How can a small protein grip a surface that is both oily and charged? The site on holo-[acyl-carrier-protein] synthase from Bacillota offers a cluster of phenylalanines and a loop tryptophan, bordered by arginines, a lysine and glutamates. A binder has to cover the nonpolar groups while leaving the charged ones with partners or access to water.

The target sequence is: MVKGIGIDLIEINRVKEVFLRFPQKFVERIFTEAEQDYIFSHKNLYPYLAVRFAAKEAVMKSLGCGWGEIGFKEIEVIRNDSGKPGVRLSGRALQRAKNLKITEVLISLSHSRNYGIAQAVSQ

The starting design, an 87-residue minibinder, is: SDDDEDETPADRKLRETLEETNIVFLVKFGQLDDPIEKIKLITKFVEIVARVIQEHEDAGGKVTKRNKKLIKEMMKEAESKLKKTLQ

In silico complex, binder last:
């Protein structure tokens, strides 16, 4: 049974502008090491960086919470065995999911040249 | 106590939380075009910063000179964005 949904649309170039101001701090504060490895494995990293930021936003919405309540690194975008994106929760994000009896958060990620979109369904 | 340390684990946690908050603010602000939504976000940003500081102080922490400087820079950025949004 679906417990929550979230969608986030993000303009890639505006995220790039912030990344270029604080390149090291951005990745260290927002992304896990595994996420950093995946993002930087791409020649054009910016769509992957932006869409993973959007994914964290979408997941927060699907948990009925937002910025300031849980940390961005507590929501980790992973690659499952099929190569599709998945989500791993930790810390306060995991506790929030447990309190809502959410056993699974599913995500879908896509991007165009200029935009990223992420969708999350908690169930 | 250990007087040799410049930054305690609690001080580091505050700094890292403030830095995350600042980066998230800038990304979210950069996605908005509507002045009303921009103002709401600036308000939320200030509220989060105040809460993070309060939680640190409630736990017995003091705000170091390094963290005071960071907070000042964050508030100056927020003020600049508010003025630009209102013009």
């Amino acid at each position: 049974m679906v417990k929550g949904i979230g969608i986030d649309l993000i303009e890639i170039n505006r995220v790039k502008e912030v990344f270029l101001r604080f390149p090291q701090k951005f990745v260290e504060r927002i992304f896990t090491e595994a996420e950093q490895d995946y993002i930087f494995s791409h020649k054009n990293l910016y769509p992957y960086l932006a869409v993973r930021f959007a994914a964290k936003e979408a997941v927060m919405k699907s948990l009925g919470c937002g910025w300031g309540e849980i940390g961005f690194k507590e929501i980790e975008v992973i690659r499952n065995d099929s190569g599709k994106p998945g989500v791993r929760l930790s810390g306060r994000a995991l506790q929030r999911a447990k309190n809502l009896k959410i056993t699974e958060v599913l995500i879908s990620l896509s991007h165009s040249r200029n935009y990223g979109i992420a969708q999350a369904v908690s169930q | 106590s250990d007087d040799d340390e410049d930054e305690t684990p609690a001080d580091r946690k505050l700094r890292e939380t403030l830095e995350e908050t600042n980066i998230v603010f800038l990304v979210k602000f950069g996605q908005l075009d509507d002045p009303i939504e921009k103002i709401k976000l600036i308000t939320k940003f200030v509220e989060i910063v105040a809460r993070v500081i309060q939680e640190h102080e409630d736990a017995g922490g003091k705000v170091t000179k390094r963290n005071k400087k960071l907070i000042k820079e964050m508030m100056k950025e927020a003020e600049s964005k508010l003025k630009k949004t209102l013009q």

The binder's helix 1 lies along the site, helix 2 meets the tryptophan loop, and helix 3 adds a salt bridge. All structures and outcomes here are a structural model's predictions, plausible but untested by experiment. Each mutant is made from the best design so far and compared with it.

## Mutant 1

Problem: What happens when the binder takes L32→F, in the loop after helix 1, and I48→A, in helix 2?

Solution: The mutant ranks far worse. Binder L32 only grazes target R14, whereas I48 rests against target W67 and G68. After the swaps, the binder cannot be placed reliably. Alanine probably leaves the tryptophan less well covered, though the bulkier loop residue may share the blame.

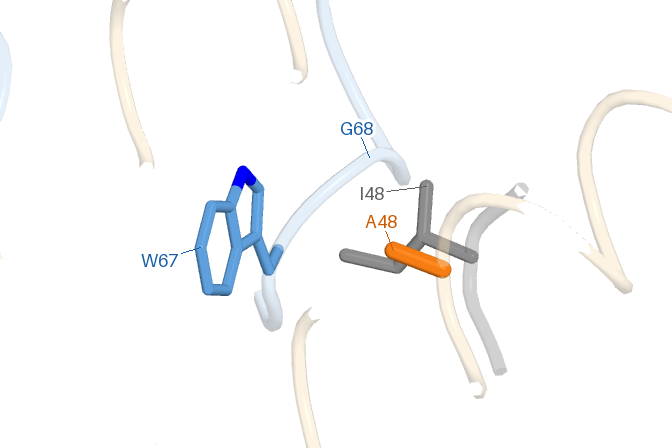
The I48→A swap beside target W67 and G68, with the old side chain gray, the new one orange and target residues blue. Each close-up shows one of several predicted models, with close polar atoms joined by dashes; the description keeps to bonds found in a majority of the models.

## Mutant 2

Problem: How does L41→W, in the binder's helix 2, fare?

Solution: The modelled interaction gets much weaker. Leucine is one of several binder side chains surrounding target W67, and with tryptophan in its place no dependable complex emerges. Aromatic rings can stack, but this space may be too tight for another.

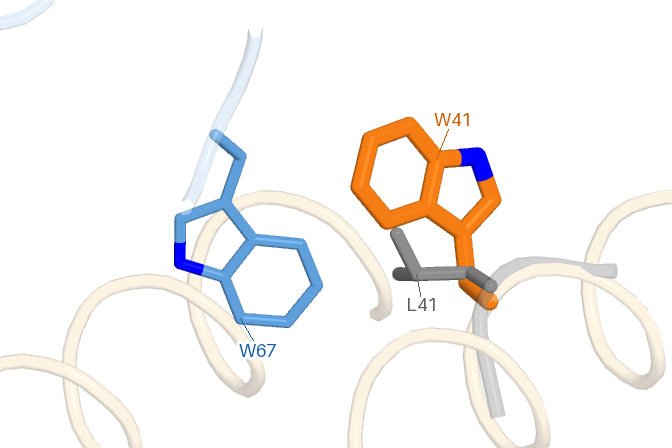
The L41→W swap beside target W67.

## Mutant 3

Problem: What does E19→I do in the binder's helix 1?

Solution: It ranks far worse. Binder E19 lies against target K25 and R29 and forms salt bridges with both. The mutant's position on the target is uncertain, plausibly because isoleucine offers those positive groups neither a countercharge nor a hydrogen bond.

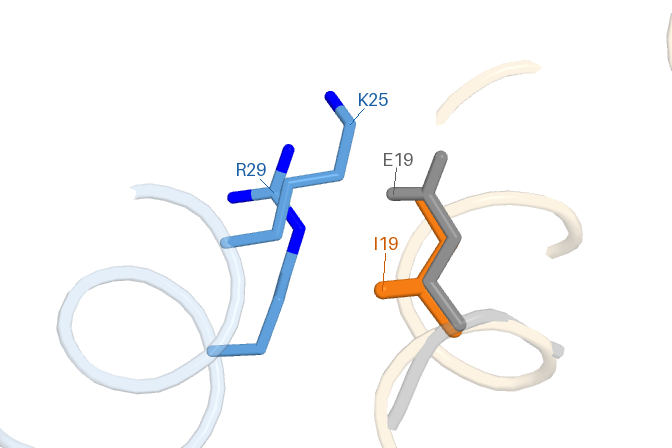
The E19→I swap beside target K25 and R29.

## Mutant 4

Problem: Suppose the binder's helix 1 takes E19→Y and V27→I. What follows?

Solution: A much weaker modelled interaction follows, with no trustworthy arrangement of the pair. Tyrosine cannot supply binder E19's salt bridges to target K25 and R29. Binder V27 nestles against target V18, F26 and F53, where isoleucine might crowd, but the lost charge could be explanation enough.

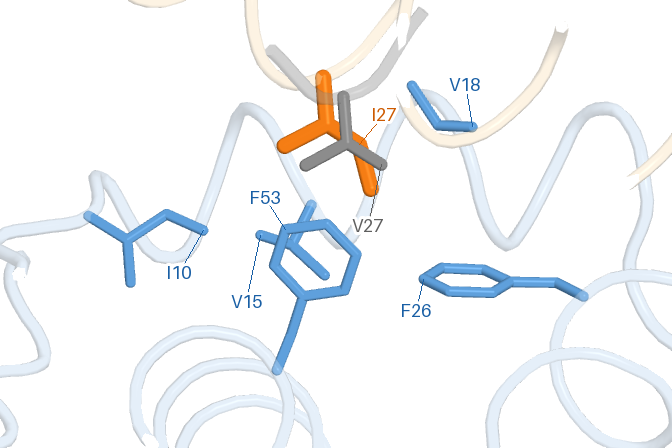
The V27→I swap among target I10, V15, V18, F26 and F53.

## Mutant 5

Problem: How does the binder respond to V24→W in helix 1 and D33→R in the following loop?

Solution: It ranks far worse and has no reliable placement. Binder V24 fits against target F53, W67 and F72, where tryptophan may be too large. Binder D33 forms a salt bridge with target R14, which arginine would tend to repel. Either swap could be responsible.

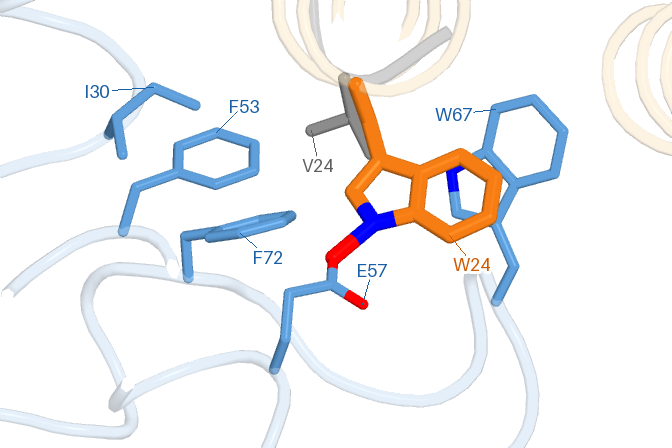
The V24→W swap among target I30, F53, E57, W67 and F72.

## Mutant 6

Problem: What about V24→Y with Q31→N, both in the binder's helix 1?

Solution: The modelled interaction weakens sharply, leaving the new contacts unknown. Tyrosine may overfill the aromatic pocket that holds valine. Binder Q31 touches target I10 and E11 and hydrogen-bonds to the E11 backbone, which the shorter asparagine might not reach. The starting design is still the best so far.

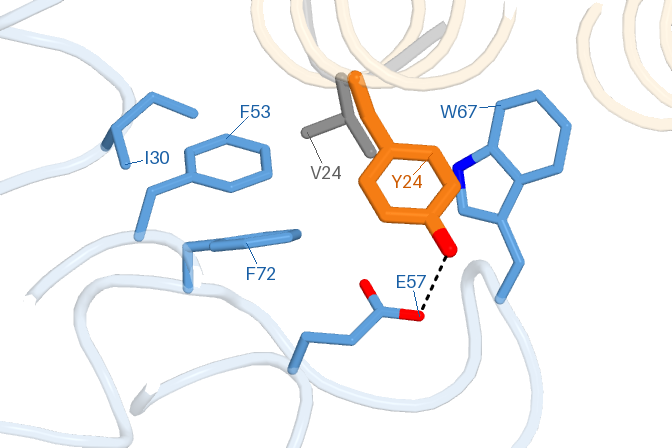
The V24→Y swap among target I30, F53, E57, W67 and F72.

## Mutant 7

Problem: What is the effect of E57→L in the binder's helix 2?

Solution: This mutant ranks far better and becomes the best design so far. Neither the glutamate nor the leucine has a lasting contact with the target, so contacts do not explain the gain. Leucine favors helices and might steady the binder's own fold.

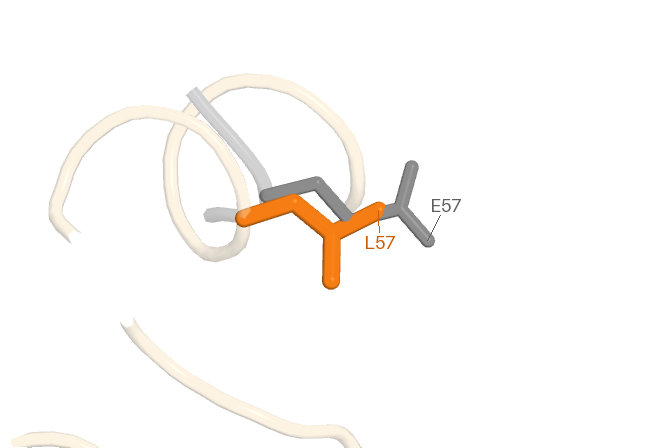
The binder's E57→L swap, with no target residue near enough to draw.

## Mutant 8

Problem: How do R15→E and E19→Q, in the binder's helix 1, fare together?

Solution: The pair ranks worse and is dropped. Binder R15 sits near the like charge of target R29, and its replacement makes no regular contact. Binder Q19 still lies against target K25 and R29 and hydrogen-bonds to R29, but the salt bridges are gone. Their loss probably outweighs any relief from repulsion, though the two effects cannot be separated.

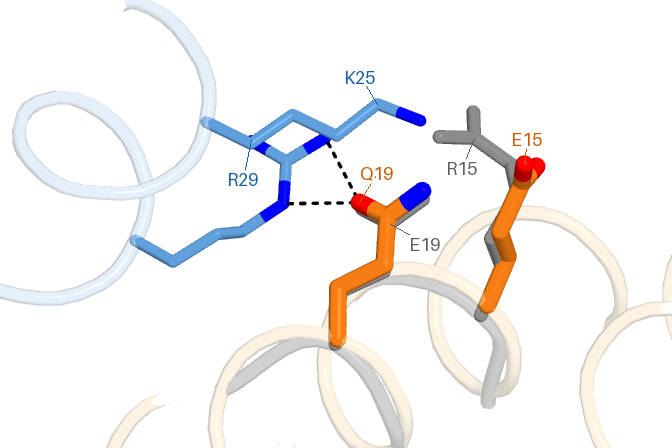
The E19→Q and R15→E swaps with target K25 and R29.

## Mutant 9

Problem: What comes of E20→R in the binder's helix 1?

Solution: The modelled interaction becomes far weaker. Binder E20 hydrogen-bonds to the backbone of target F72, whereas arginine leans on target R29 and bonds to its backbone instead. Binder L41 and K44 also lose touch with target W67, suggesting that the change of partner shifts the binder away from that loop.

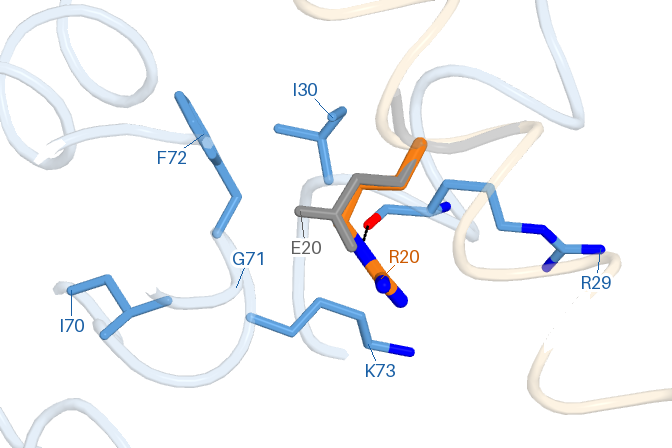
The E20→R swap near target R29, I30, I70, G71, F72 and K73.

## Mutant 10

Problem: The binder takes F25→Y in helix 1 and T43→I in helix 2. How does it rank?

Solution: It ranks better, and both swaps join E57→L in the best design so far. Tyrosine rests on target W67 just as phenylalanine does, and binder position 43 has no steady partner on the target before or after. The contacts therefore reveal neither the reason nor which swap helps.

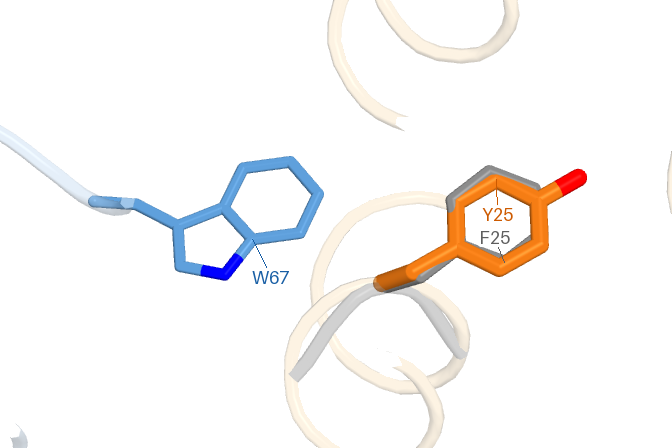
The F25→Y swap beside target W67.

## Mutant 11

Problem: What does L14→H do in the binder's helix 1?

Solution: The ranking hardly moves, and the swap is not kept. Neither side chain engages the target consistently. Neighboring binder R15 is no longer close to target R29, but easing that like-charge encounter brings no evident benefit.

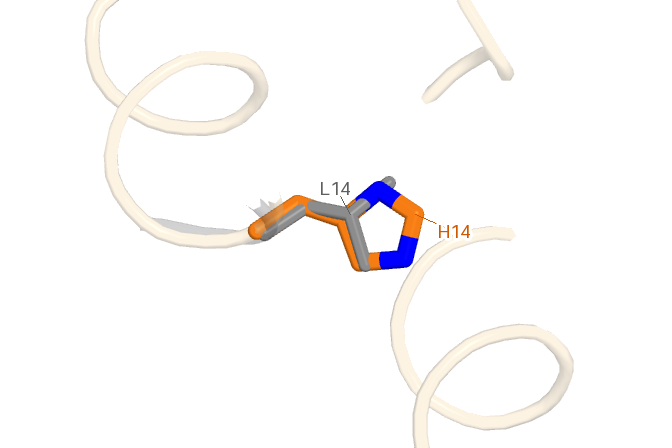
The L14→H swap, with no target residue within drawing range.

## Mutant 12

Problem: How does Y25→I, in the binder's helix 1, affect the design?

Solution: The modelled interaction gets weaker, so tyrosine stays. Isoleucine still touches target W67, and binder E20 gains contact with target F72. However, binder I23 parts from target K25 and R29, and binder E77 loses its salt bridge to target R21. An aromatic ring at position 25 may help set the angle of the whole binder.

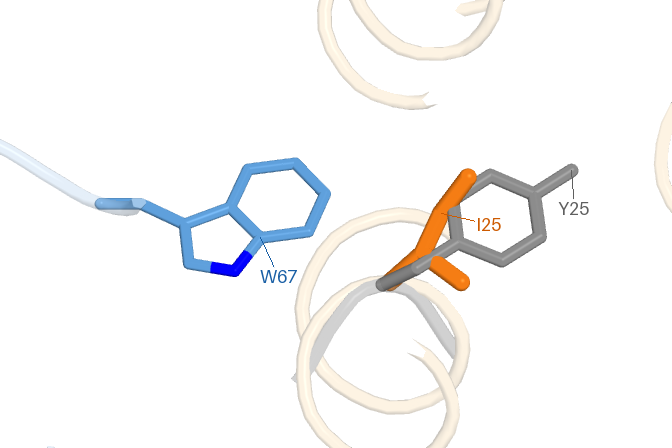
The Y25→I swap beside target W67.

## Mutant 13

Problem: What happens with Q31→R in the binder's helix 1 and I48→T in helix 2?

Solution: The mutant ranks far worse. Binder R31 still touches target I10, trades the backbone hydrogen bond at target E11 for one at L9, and gains salt bridges to target D8 and E57. Meanwhile, binder T48 only brushes target W67 and G68, binder I23 loses contact with target R29, and the bridge from binder D33 to target R14 breaks. Poorer cover of W67 would fit the I48→A result too, but neither mutant isolates position 48. New salt bridges do not guarantee a better design.

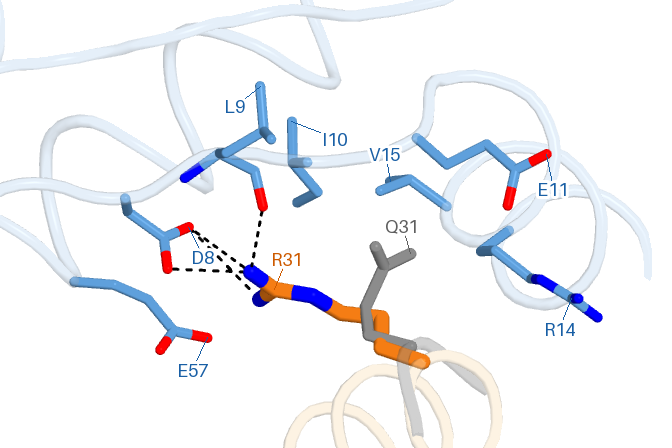
The Q31→R swap near target D8, L9, I10, E11, R14 and E57.

## Mutant 14

Problem: What follows from V63→I, in the loop between the binder's helices 2 and 3?

Solution: The modelled interaction is essentially unchanged, and valine is retained. Neither residue holds a contact with the target, so the extra carbon presumably has little to act on.

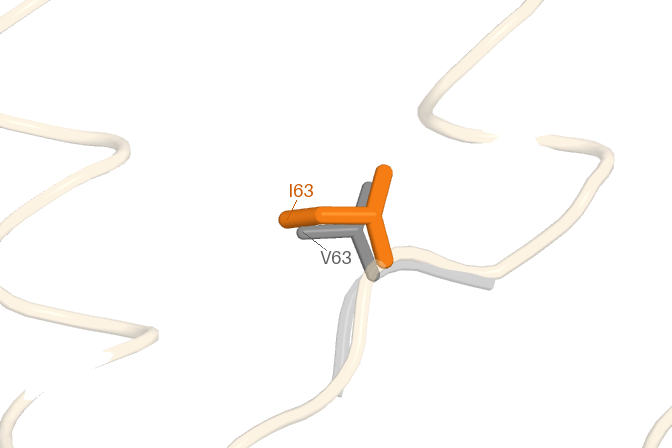
The V63→I swap, with no target residue close enough to show.

## Mutant 15

Problem: How does S1→N, at the binder's amino terminus, compare?

Solution: It ranks about the same and is not carried forward. Serine and asparagine both lack a persistent target contact here, and chain ends often tolerate an exchange of small polar residues.

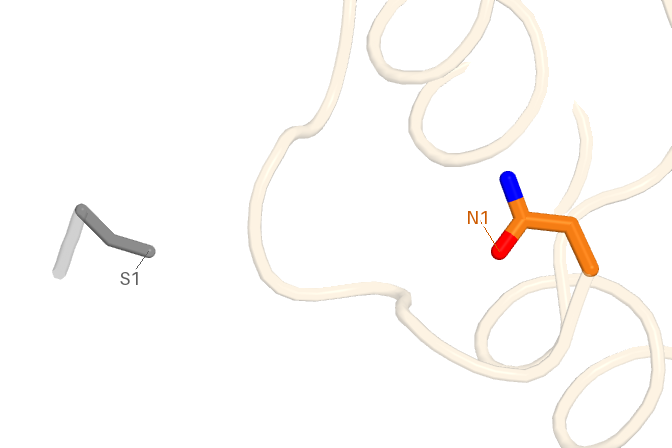
The S1→N swap, with the old binder overlaid on the new pose and no target residue near enough to draw.

## Mutant 16

Problem: What is the result of L32→I, in the binder's loop after helix 1?

Solution: The ranking stays about level, and leucine remains. Its glancing contact with target R14 disappears with isoleucine, which suggests that the contact contributes little.

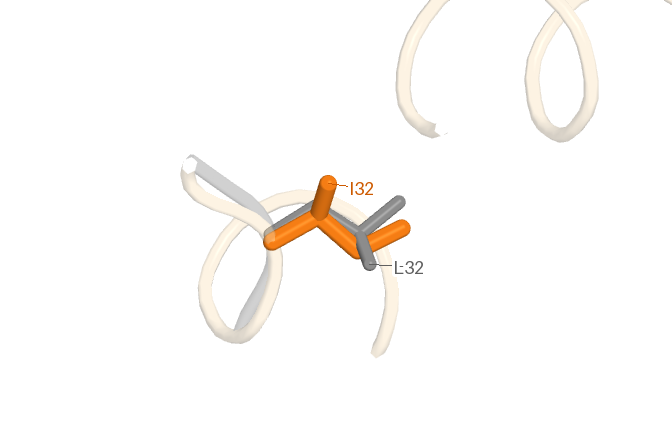
The L32→I swap, with no target residue within drawing range.

## Mutant 17

Problem: What does the charge reversal E79→K do in the binder's helix 3?

Solution: The modelled interaction gets stronger, and the swap is kept. Neither residue makes a stable target contact, so the cause is unclear. Lysine might improve the balance of charges within the binder.

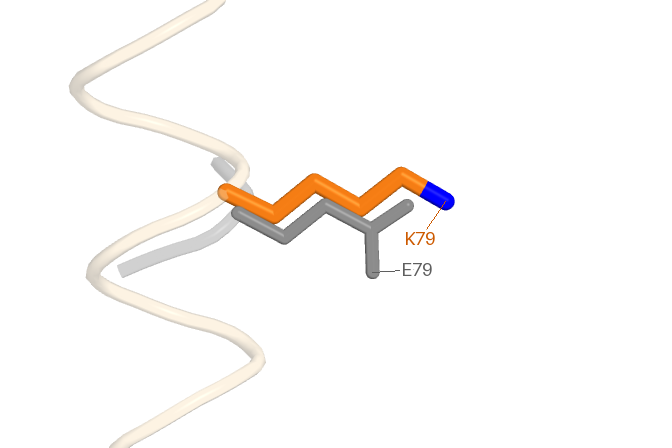
The E79→K swap, with no target residue close enough to show.

## What this target wants

The best design overall carries E57→L, F25→Y, T43→I and E79→K, ranks far better than the start, and has a confidently predicted interface.

Its sequence is: SDDDEDETPADRKLRETLEETNIVYLVKFGQLDDPIEKIKLIIKFVEIVARVIQEHLDAGGKVTKRNKKLIKEMMKEAKSKLKKTLQ

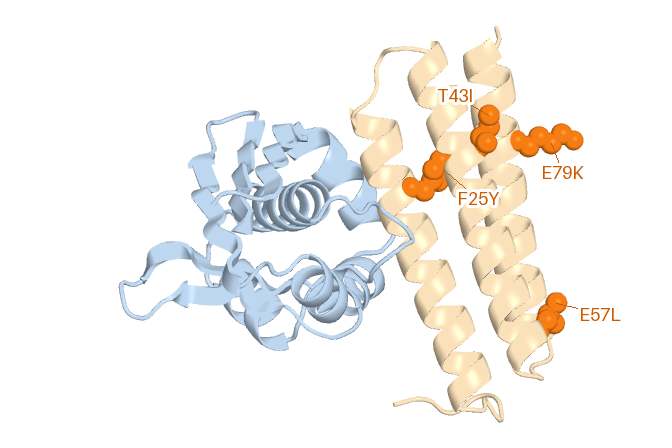
The whole final complex, with the target pale blue, the binder pale orange and the side chains that differ from the start as orange spheres.

The predictions favor a helix that presents compact nonpolar side chains, here binder I23, V24, L26 and V27, to the patch formed by target V18, F22, F26, I30, F53 and F72. They also favor surrounding target W67, with an aromatic ring at binder position 25, leucine at 41, phenylalanine at 45 and probably a nonpolar side chain as large as isoleucine at 48.

Around this core, the favored design uses glutamate at 19 to pair with target K25 and R29, and glutamate at 20 to reach the target F72 backbone. Binder Q31 and R51 hydrogen-bond to the backbones of target E11 and G68, while binder K28 and E77 form salt bridges with target E57 and R21, respectively. The starting links from binder G30 and D33 to target R14 are absent from the final complex and appear dispensable.

The predictions argue against removing the negative charge at binder position 19, reversing it at 20, replacing the ring at 25 with isoleucine, or putting tryptophan at 41. Large rings at 24 and smaller residues at 48 also look unfavorable, though that evidence comes only from paired swaps. Most of the retained swaps make no steady target contact, so the predictions favor preserving the chemistry of the binding face while exploring the helical positions that support it.